A phenylalanine on a helix, with glutamates on either side of it, marked the site where a nanobody was modelled against a cytoplasmic protein from an unclassified Bacillota bacterium. Beside the helix ran a strand bearing isoleucines and small polar residues. All structures and effects described here came from computation, and none was measured in an experiment.

The target, possibly one domain of a larger protein: MRVAVSVFDLHIPGVTSLKGKRKVIKSLIHRLRNRFNLSVSEIGYQDLWQRAELGMAVVCYNGAGTDSILEQIFTFIEAENGIEIIATRSEHY

The starting nanobody: EVQLVESGGGLVQTGDSLRLSCAASGSTSAILSMAWFRQAPGKQRELVARVSRAGDLKYADFAKVRFTISRDTAKQTVYLQMSSLRPEDTAVYYCAVWITARTYWGQGTQVTVSS

Modelled complex:
């Protein structure tokens, strides 16, 4: 059994308020939870209008499985209109 | 591990064109996405354009009309064709590559557009 944790640093260039950013991020988190079996939360930049840091954790049988799930999550987020991935980092346990 | 080499920057005049190149080497078979970012002095680093493994393109609003991203998969090289350059395009341009939830950055190439 392996656990991967990952942090996604996101830019949301089209929002003009904190309320607007929170709506976008809440929608993204909801869709992630519907598509993937993961734990996910906004963990940084809560007070910035166009920035968000998402923390997530995934479990799989092995390290290759956790990497595959993270790649699918990356592809899902990358395809979202109005959300840009700035950077990612991951740790495995 | 991936190494990135950017080239093509320089000093040009308003209205000129430039083509930036970023060649990826090393363990490149797992590249998920390649992109160009830029950072002007005193500003945050911002996306210019991105191309996914599947060939899907994404552009920042300021780049949609004047800039074109493309990728040569055989060479694992991403290009940014910039046209109708303006002084506000002056910045260090960075290549970025995503592999297995990890981001690699190039050293940056300076683009300076004089009036």
């Amino acid at each position: 059994m392996r656990v991967a944790v990952s942090v996604f640093d996101l830019h949301i260039p089209g929002v003009t308020s904190l309320k607007g950013k929170r709506k976008v991020i809440k929608s993204l988190i909801h869709r992630l939870r519907n598509r993937f079996n993961l734990s996910v939360s906004e963990i940084g930049y809560q007070d910035l209008w166009q920035r968000a840091e998402l923390g997530m954790a995934v479990v799989c049988y092995n390290g290759a499985g956790t990497d595959s799930i993270l790649e699918q999550i990356f592809t899902f987020i990358e395809a979202e209109n109005g959300i840009e991935i700035i950077a990612t980092r991951s740790e495995h346990y | 591990e991936v190494q990135l080499v950017e080239s093509g920057g320089g000093l040009v005049q308003t209205g000129d064109s430039l083509r930036l190149s970023c060649a990826a080497s090393g363990s490149t078979s797992a590249i998920l996405s390649m992109a160009w970012f830029r950072q002007a002095p005193g500003k945050q680093r911002e996306l210019v354009a991105r191309v996914s493994r599947a060939g899907d393109l994404k552009y920042a609003d300021f780049a949609k009309v004047r800039f074109t991203i493309s990728r040569d998969t055989a060479k694992q090289t991403v290009y940014l064709q910039m046209s109708s350059l303006r002084p506000e395009d002056t910045a260090v341009y960075y290549c970025a590559v995503w592999i297995t939830a990890r981001t690699y950055w190039g050293q940056g190439t300076q683009v300076t557009v004089s009036s």

Residues are numbered sequentially along each chain, not by an antibody scheme. The binder's CDR1 lay against the target's F74, CDR2 reached the helix end around target E78, and CDR3 ran along the target strand from I85 to T88. Each step edited the binder and was compared with the parent, the best design up to that point.

The first step was L32→I/R50→I/S52→F. Predicted outcome: a large loss of affinity. In the parent, L32 in CDR1 rested on target E71 and F74. In CDR2, R50 formed a salt bridge with target E78 and a hydrogen bond to the backbone of target I85, while S52 only grazed E78. The variant could not be placed reliably. Isoleucine can make neither of the arginine's polar bonds, a plausible cause, but the edits were not separated.

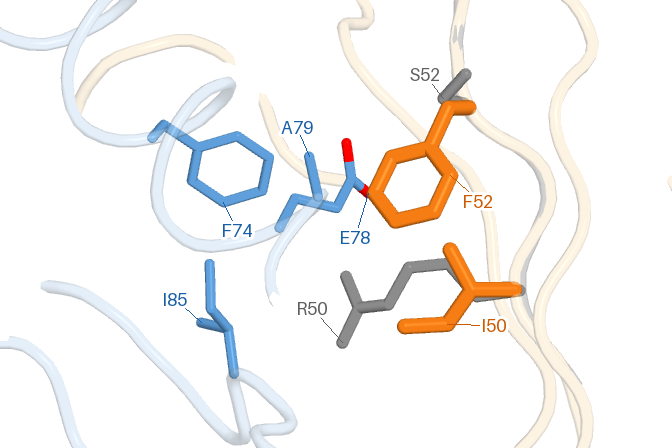
R50→I/S52→F laid onto the parent's pose near target F74, E78 and I85, with old side chains gray, new ones orange and target residues blue. Throughout, dashed lines are the polar contacts of just the one model drawn; the description keeps to bonds found in a majority of the models.

For binding to the target, T100→V was predicted to be detrimental. T100 in CDR3 had leaned on target D67, and valine kept its branched shape while replacing the hydroxyl with a methyl group. This variant's position on the target was also uncertain, so no particular contact could be blamed.

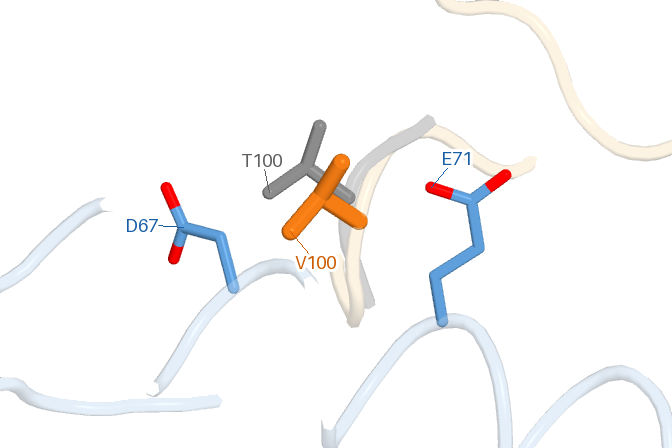
T100→V beside target D67 and E71.

For the W98→G variant, the predicted affinity held steady. The CDR3 tryptophan had covered target F74 and I85, whereas glycine scarcely reached F74. Binder S33 also left F74, but binder I99 gained a backbone hydrogen bond to target T88, and binder T100 moved from target D67 to E71. The loop may have resettled enough to offset the missing ring. The parent was retained.

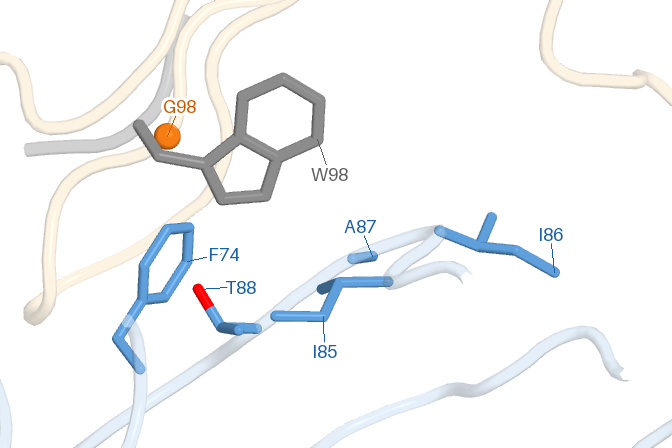
W98→G near target F74 and the strand from I85 to T88.

A101→S was favorable in the prediction. The CDR3 alanine had touched target L70 and bonded to target T88 through its backbone. Serine instead formed a backbone-to-backbone hydrogen bond with target S90, and binder W105 came to rest on target I86. Because the new bond did not use the serine hydroxyl, the benefit probably came from how the loop lay along the strand. This variant became the parent.

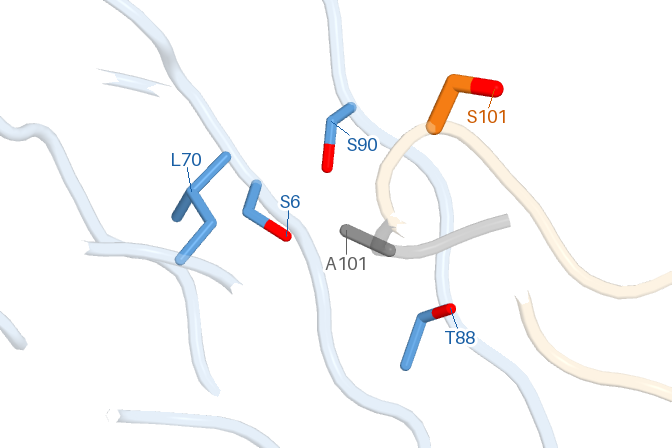
A101→S among target L70, T88 and S90.

With K58→V, predicted binding suffered badly. K58 in CDR2 had hydrogen-bonded to the backbone of target E78, E80 and I83, where the helix gives way to a loop. Exposed carbonyl oxygens at a helix end welcome a positively charged donor. Valine, short and nonpolar, made no lasting contact, and binder T100 also lost a hydrogen bond to target E71. The lysine therefore appeared to be an anchor.

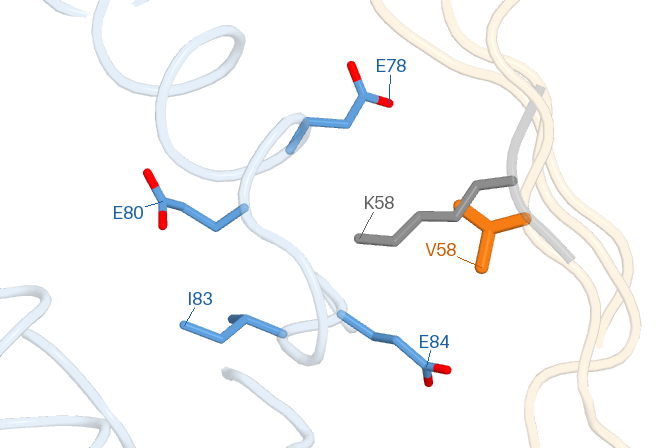
K58→V facing target E78, E80 and I83.

The next step was S52→N. Predicted outcome: no real change in affinity. Asparagine, like serine, only brushed target E78. Binder R50 traded its backbone partner from target I85 to E78, and binder W98 lost touch with target T88. Position 52 seemed peripheral enough to accept either small polar residue, and the edit was not kept.

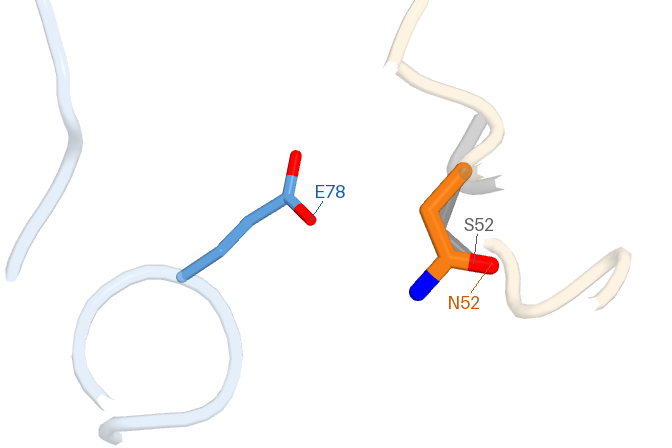
S52→N next to target E78.

For binding to the target, R50→V/S52→F/W98→S was predicted to be strongly detrimental. The parent's R50 had paired with target E78 and reached I85, while its W98 spread over target F74, I85, I86 and T88. The edits removed both side chains and put a bulky ring at marginal position 52, and no dependable binding arrangement emerged. As in the first step, loss of R50 came together with F52, so their effects could not be told apart.

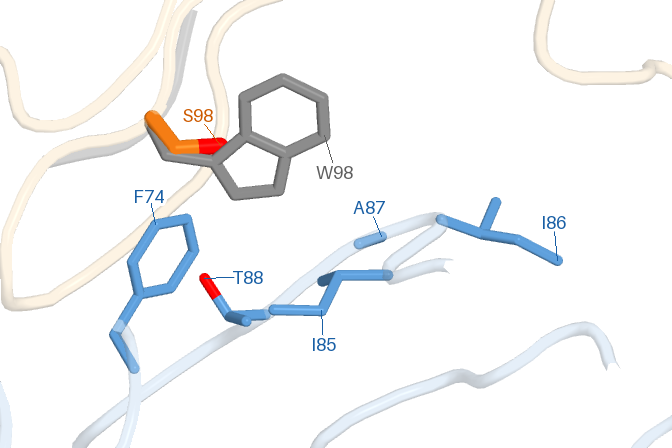
W98→S laid onto the parent's pose, near target F74, I85, I86 and T88.

For T100→V, now made on the parent carrying S101, the predicted affinity stayed about level. Threonine had touched target D67 and L70 and hydrogen-bonded to E71. Valine replaced that bond with simple contact against E71 and preserved the rest, including a backbone bond to target S90. The hydroxyl seemed dispensable in this setting, but removing it brought no advantage, so threonine stayed.

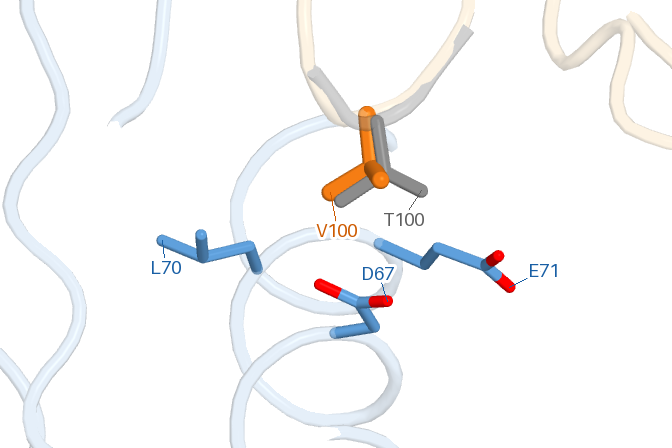
T100→V against target D67, L70 and E71.

A30→S/M34→S/I99→T proved favorable in the prediction. Positions 30 and 34 in CDR1 had no sustained contact with the target before or after, and position 99 in CDR3 only skimmed target T88 with either residue. Binder T100 even lost its contact with target D67 and its hydrogen bond to E71. The contacts did not explain the gain, though these more polar residues may have altered how the loops sat. All three edits passed into the new parent.

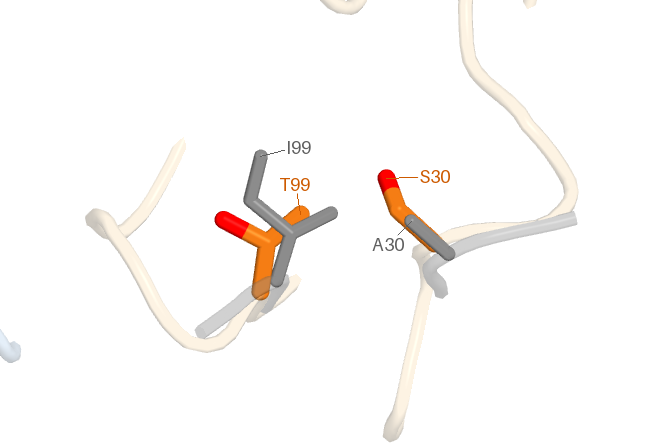
I99→T and A30→S, with no target residue close enough to be drawn.

When T100→V was made on this parent, predicted binding suffered. Valine kept the threonine's contacts with target L70, E71 and S90 and added D67. Binder W98 gained contact with target A87 and a bond to the backbone of I86, while binder W105 left I86. These changes offered no clear reason for the decline. The same edit could evidently fare differently on different parents, and a longer set of contacts did not guarantee a better design.

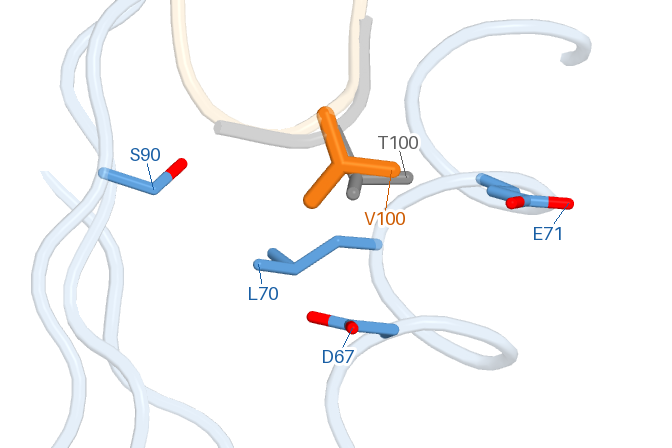
T100→V surrounded by target D67, L70, E71 and S90.

Then came L32→A/S52→I/R102→Y. Predicted outcome: a steep loss of affinity. Alanine gave up the leucine's hold on target E71 and F74, and binder S33 slipped off F74 too. Isoleucine pressed against target E78, while tyrosine, like the CDR3 arginine before it, stayed at the fringe of target T88 and R89. New contacts elsewhere, including a salt bridge from binder R50 to target E84, did not compensate. Uncovering F74 was a likely cost, although no edit was isolated.

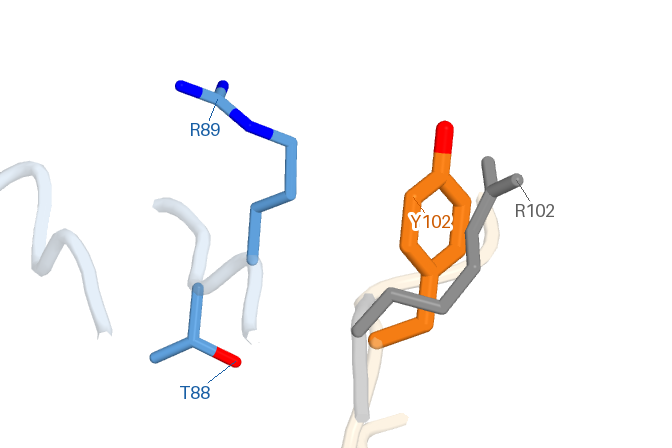
R102→Y near target T88 and R89.

For binding to the target, S33→D/R50→K/R102→E was predicted to be highly detrimental. S33 had hydrogen-bonded to target E78, and aspartate put a like charge beside it. Lysine kept the positive charge at position 50 but hardly reached E78, losing the salt bridge. E102 remained marginal, and binder K58 lost its bonds to the backbone of target E78 and E80. Together, the edits probably dismantled the polar network around that glutamate.

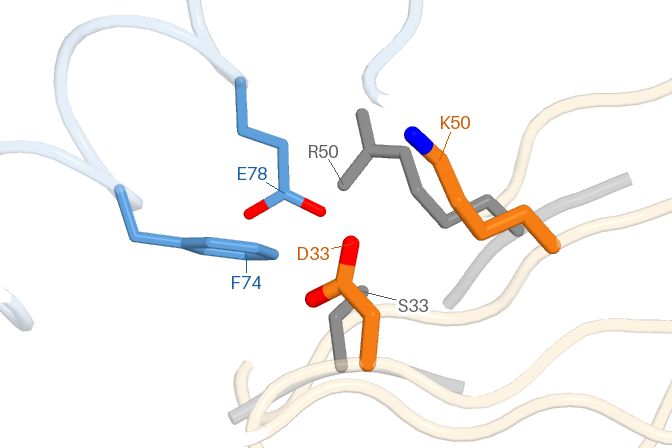
S33→D/R50→K beside target F74 and E78.

For the R50→Y/R53→G/T103→V variant, the predicted affinity declined sharply. In the parent, R50 and R53 in CDR2 formed salt bridges with target E78 and E71, respectively. T103 in CDR3 lay on target A87 and bonded to T88 through both backbone and hydroxyl. None of the replacements could reproduce those side-chain bonds, and the complex could not be modelled with confidence. Any or all of these losses may have mattered.

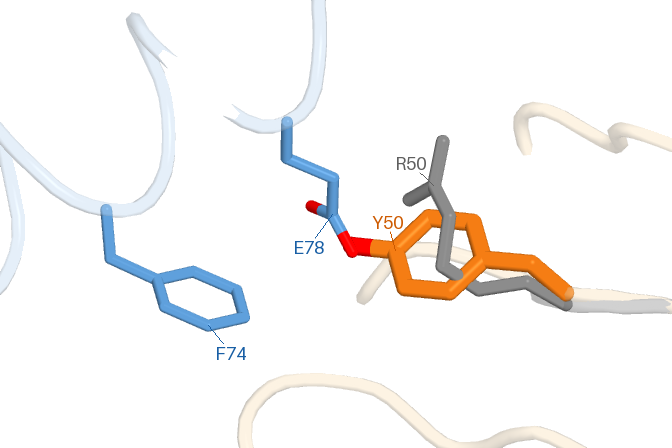
R50→Y laid onto the parent's pose, near target F74 and E78.

W98→L was strongly unfavorable in the prediction. Leucine still met target F74 and I85 but fell short of I86 and T88. Binder T103 lost a hydrogen bond to T88 and binder W105 left I86, although binder T99 gained a backbone bond to T88. Hydrophobic character alone seemed insufficient here. Since glycine had been tolerated on the starting design, the cost probably depended on the surrounding loop as well as on side-chain size.

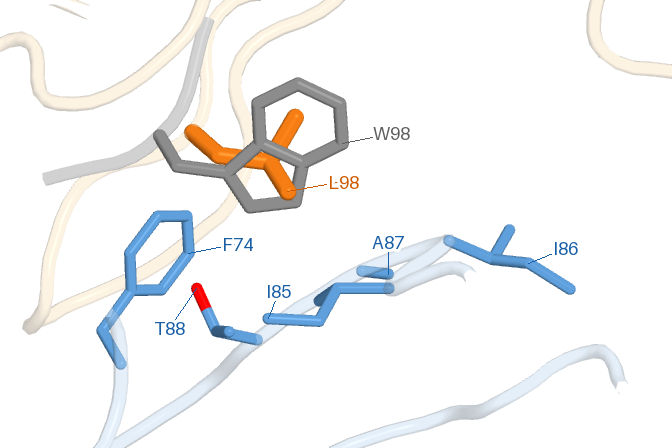
W98→L between target F74 and the strand from I85 to T88.

In the case of K58→R/T100→I/S101→A, predicted binding weakened. Arginine bonded to the same backbone positions as lysine, at target E78, E80 and I83. Isoleucine retained the contacts with target L70, E71 and S90, and alanine kept the backbone pairing with S90, showing that this bond did not require serine. With every partner preserved, the contacts left the decline unexplained.

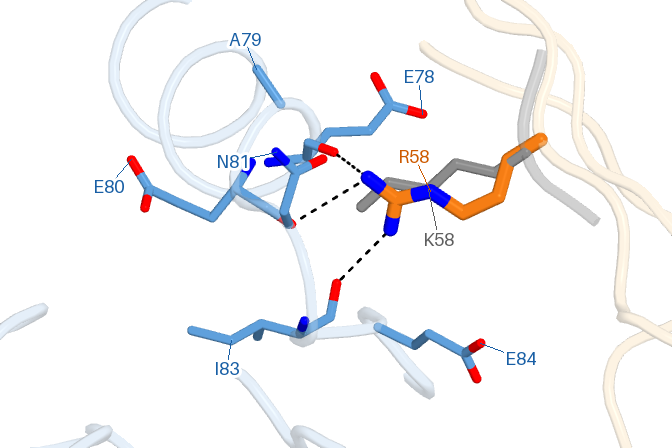
K58→R facing target E78, E80 and I83.

The following step was W98→Y. Predicted outcome: a gain of affinity. Tyrosine maintained contact with target F74, I85 and I86 and added hydrogen bonds to the backbone of both isoleucines. It no longer reached target T88, and binder W105 moved off I86. A ring tipped with a hydroxyl apparently suited a spot where hydrophobic side chains adjoin exposed strand backbone. This variant became the parent.

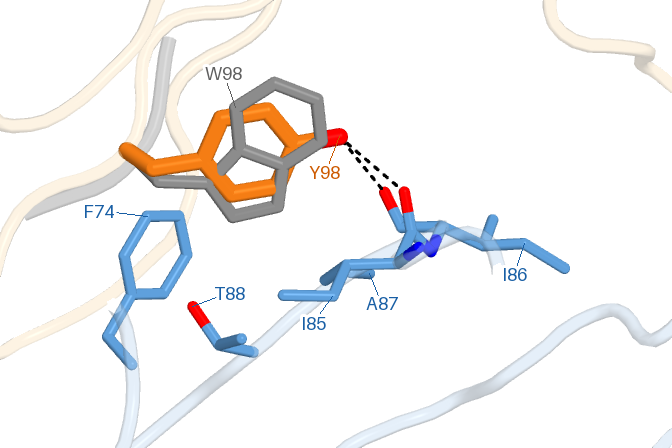
W98→Y near target F74, I85 and I86.

For binding to the target, L32→I was predicted to be neutral. Isoleucine lay on target E71 and F74 just as leucine had, and binder W105 returned to target I86. Either branched hydrophobe seemed adequate, which suggested that this edit was not the main problem in the first step. Leucine was retained.

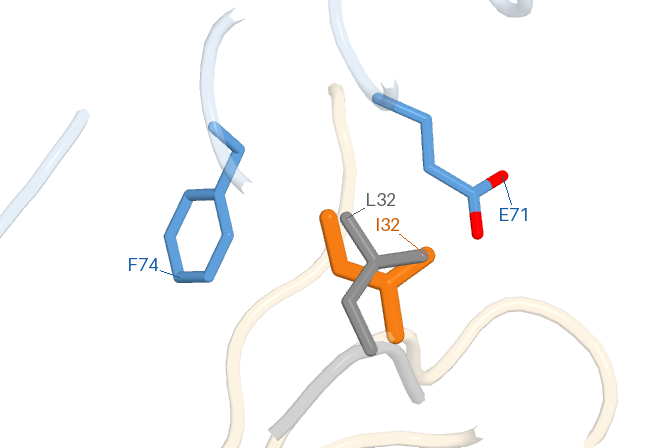
L32→I against target E71 and F74.

For the Y98→V variant, the predicted affinity fell steeply. Valine touched only target F74, giving up the contacts and backbone bonds at I85 and I86. Binder L32 also left F74, and binder S33 lost its bond to target E78. New contacts from binder R50 to F74 and from W105 to I86 did not make up the difference. Like leucine, valine probably lacked the reach and polar group to engage the strand as tyrosine did.

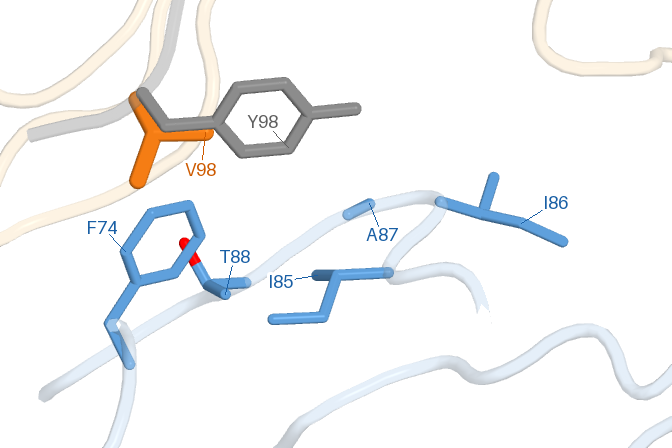
Y98→V near target F74, I85 and I86.

The best design overall was thus the parent carrying A30→S/M34→S/W98→Y/I99→T/A101→S. It was predicted to bind far better than the starting nanobody, with a confidently modelled interface.

Its sequence: EVQLVESGGGLVQTGDSLRLSCAASGSTSSILSSAWFRQAPGKQRELVARVSRAGDLKYADFAKVRFTISRDTAKQTVYLQMSSLRPEDTAVYYCAVYTTSRTYWGQGTQVTVSS

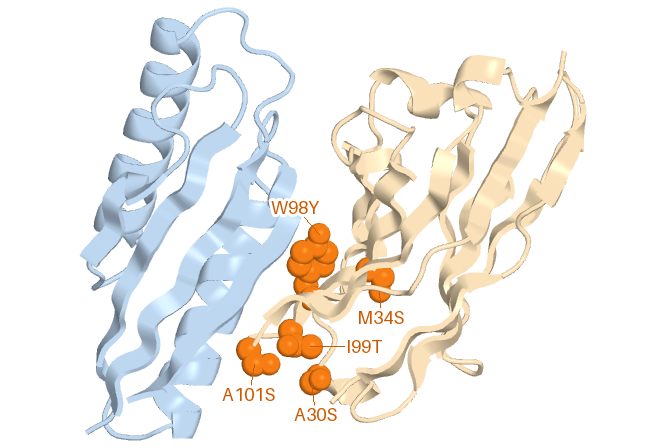
The final complex, with the target pale blue, the binder pale orange and side chains that differ from the start shown as orange spheres.

The predictions favored a binder that covered target F74 while supplying hydrogen bonds to the backbone nearby. Tyrosine at binder position 98 did both, bridging F74 to target I85 and I86, with leucine or isoleucine at position 32 covering the helix. The acidic helix was best met by positive charges and donors: binder K58 at its end, R50 and S33 at target E78, and R53 at target E71. Of these, only K58 was edited alone, so the case for the others rested on combined edits. Along the strand, the favored CDR3 carried T100, S101 and T103, bonding to target T88 and S90, with the more polar S30, S34 and T99 as a group behind the interface.

The predictions argued against leucine or valine at binder position 98, valine at 58, and combinations that removed R50 or placed an acid beside target E78. A hydrophobic replacement for T100 never helped, and its cost varied with the parent.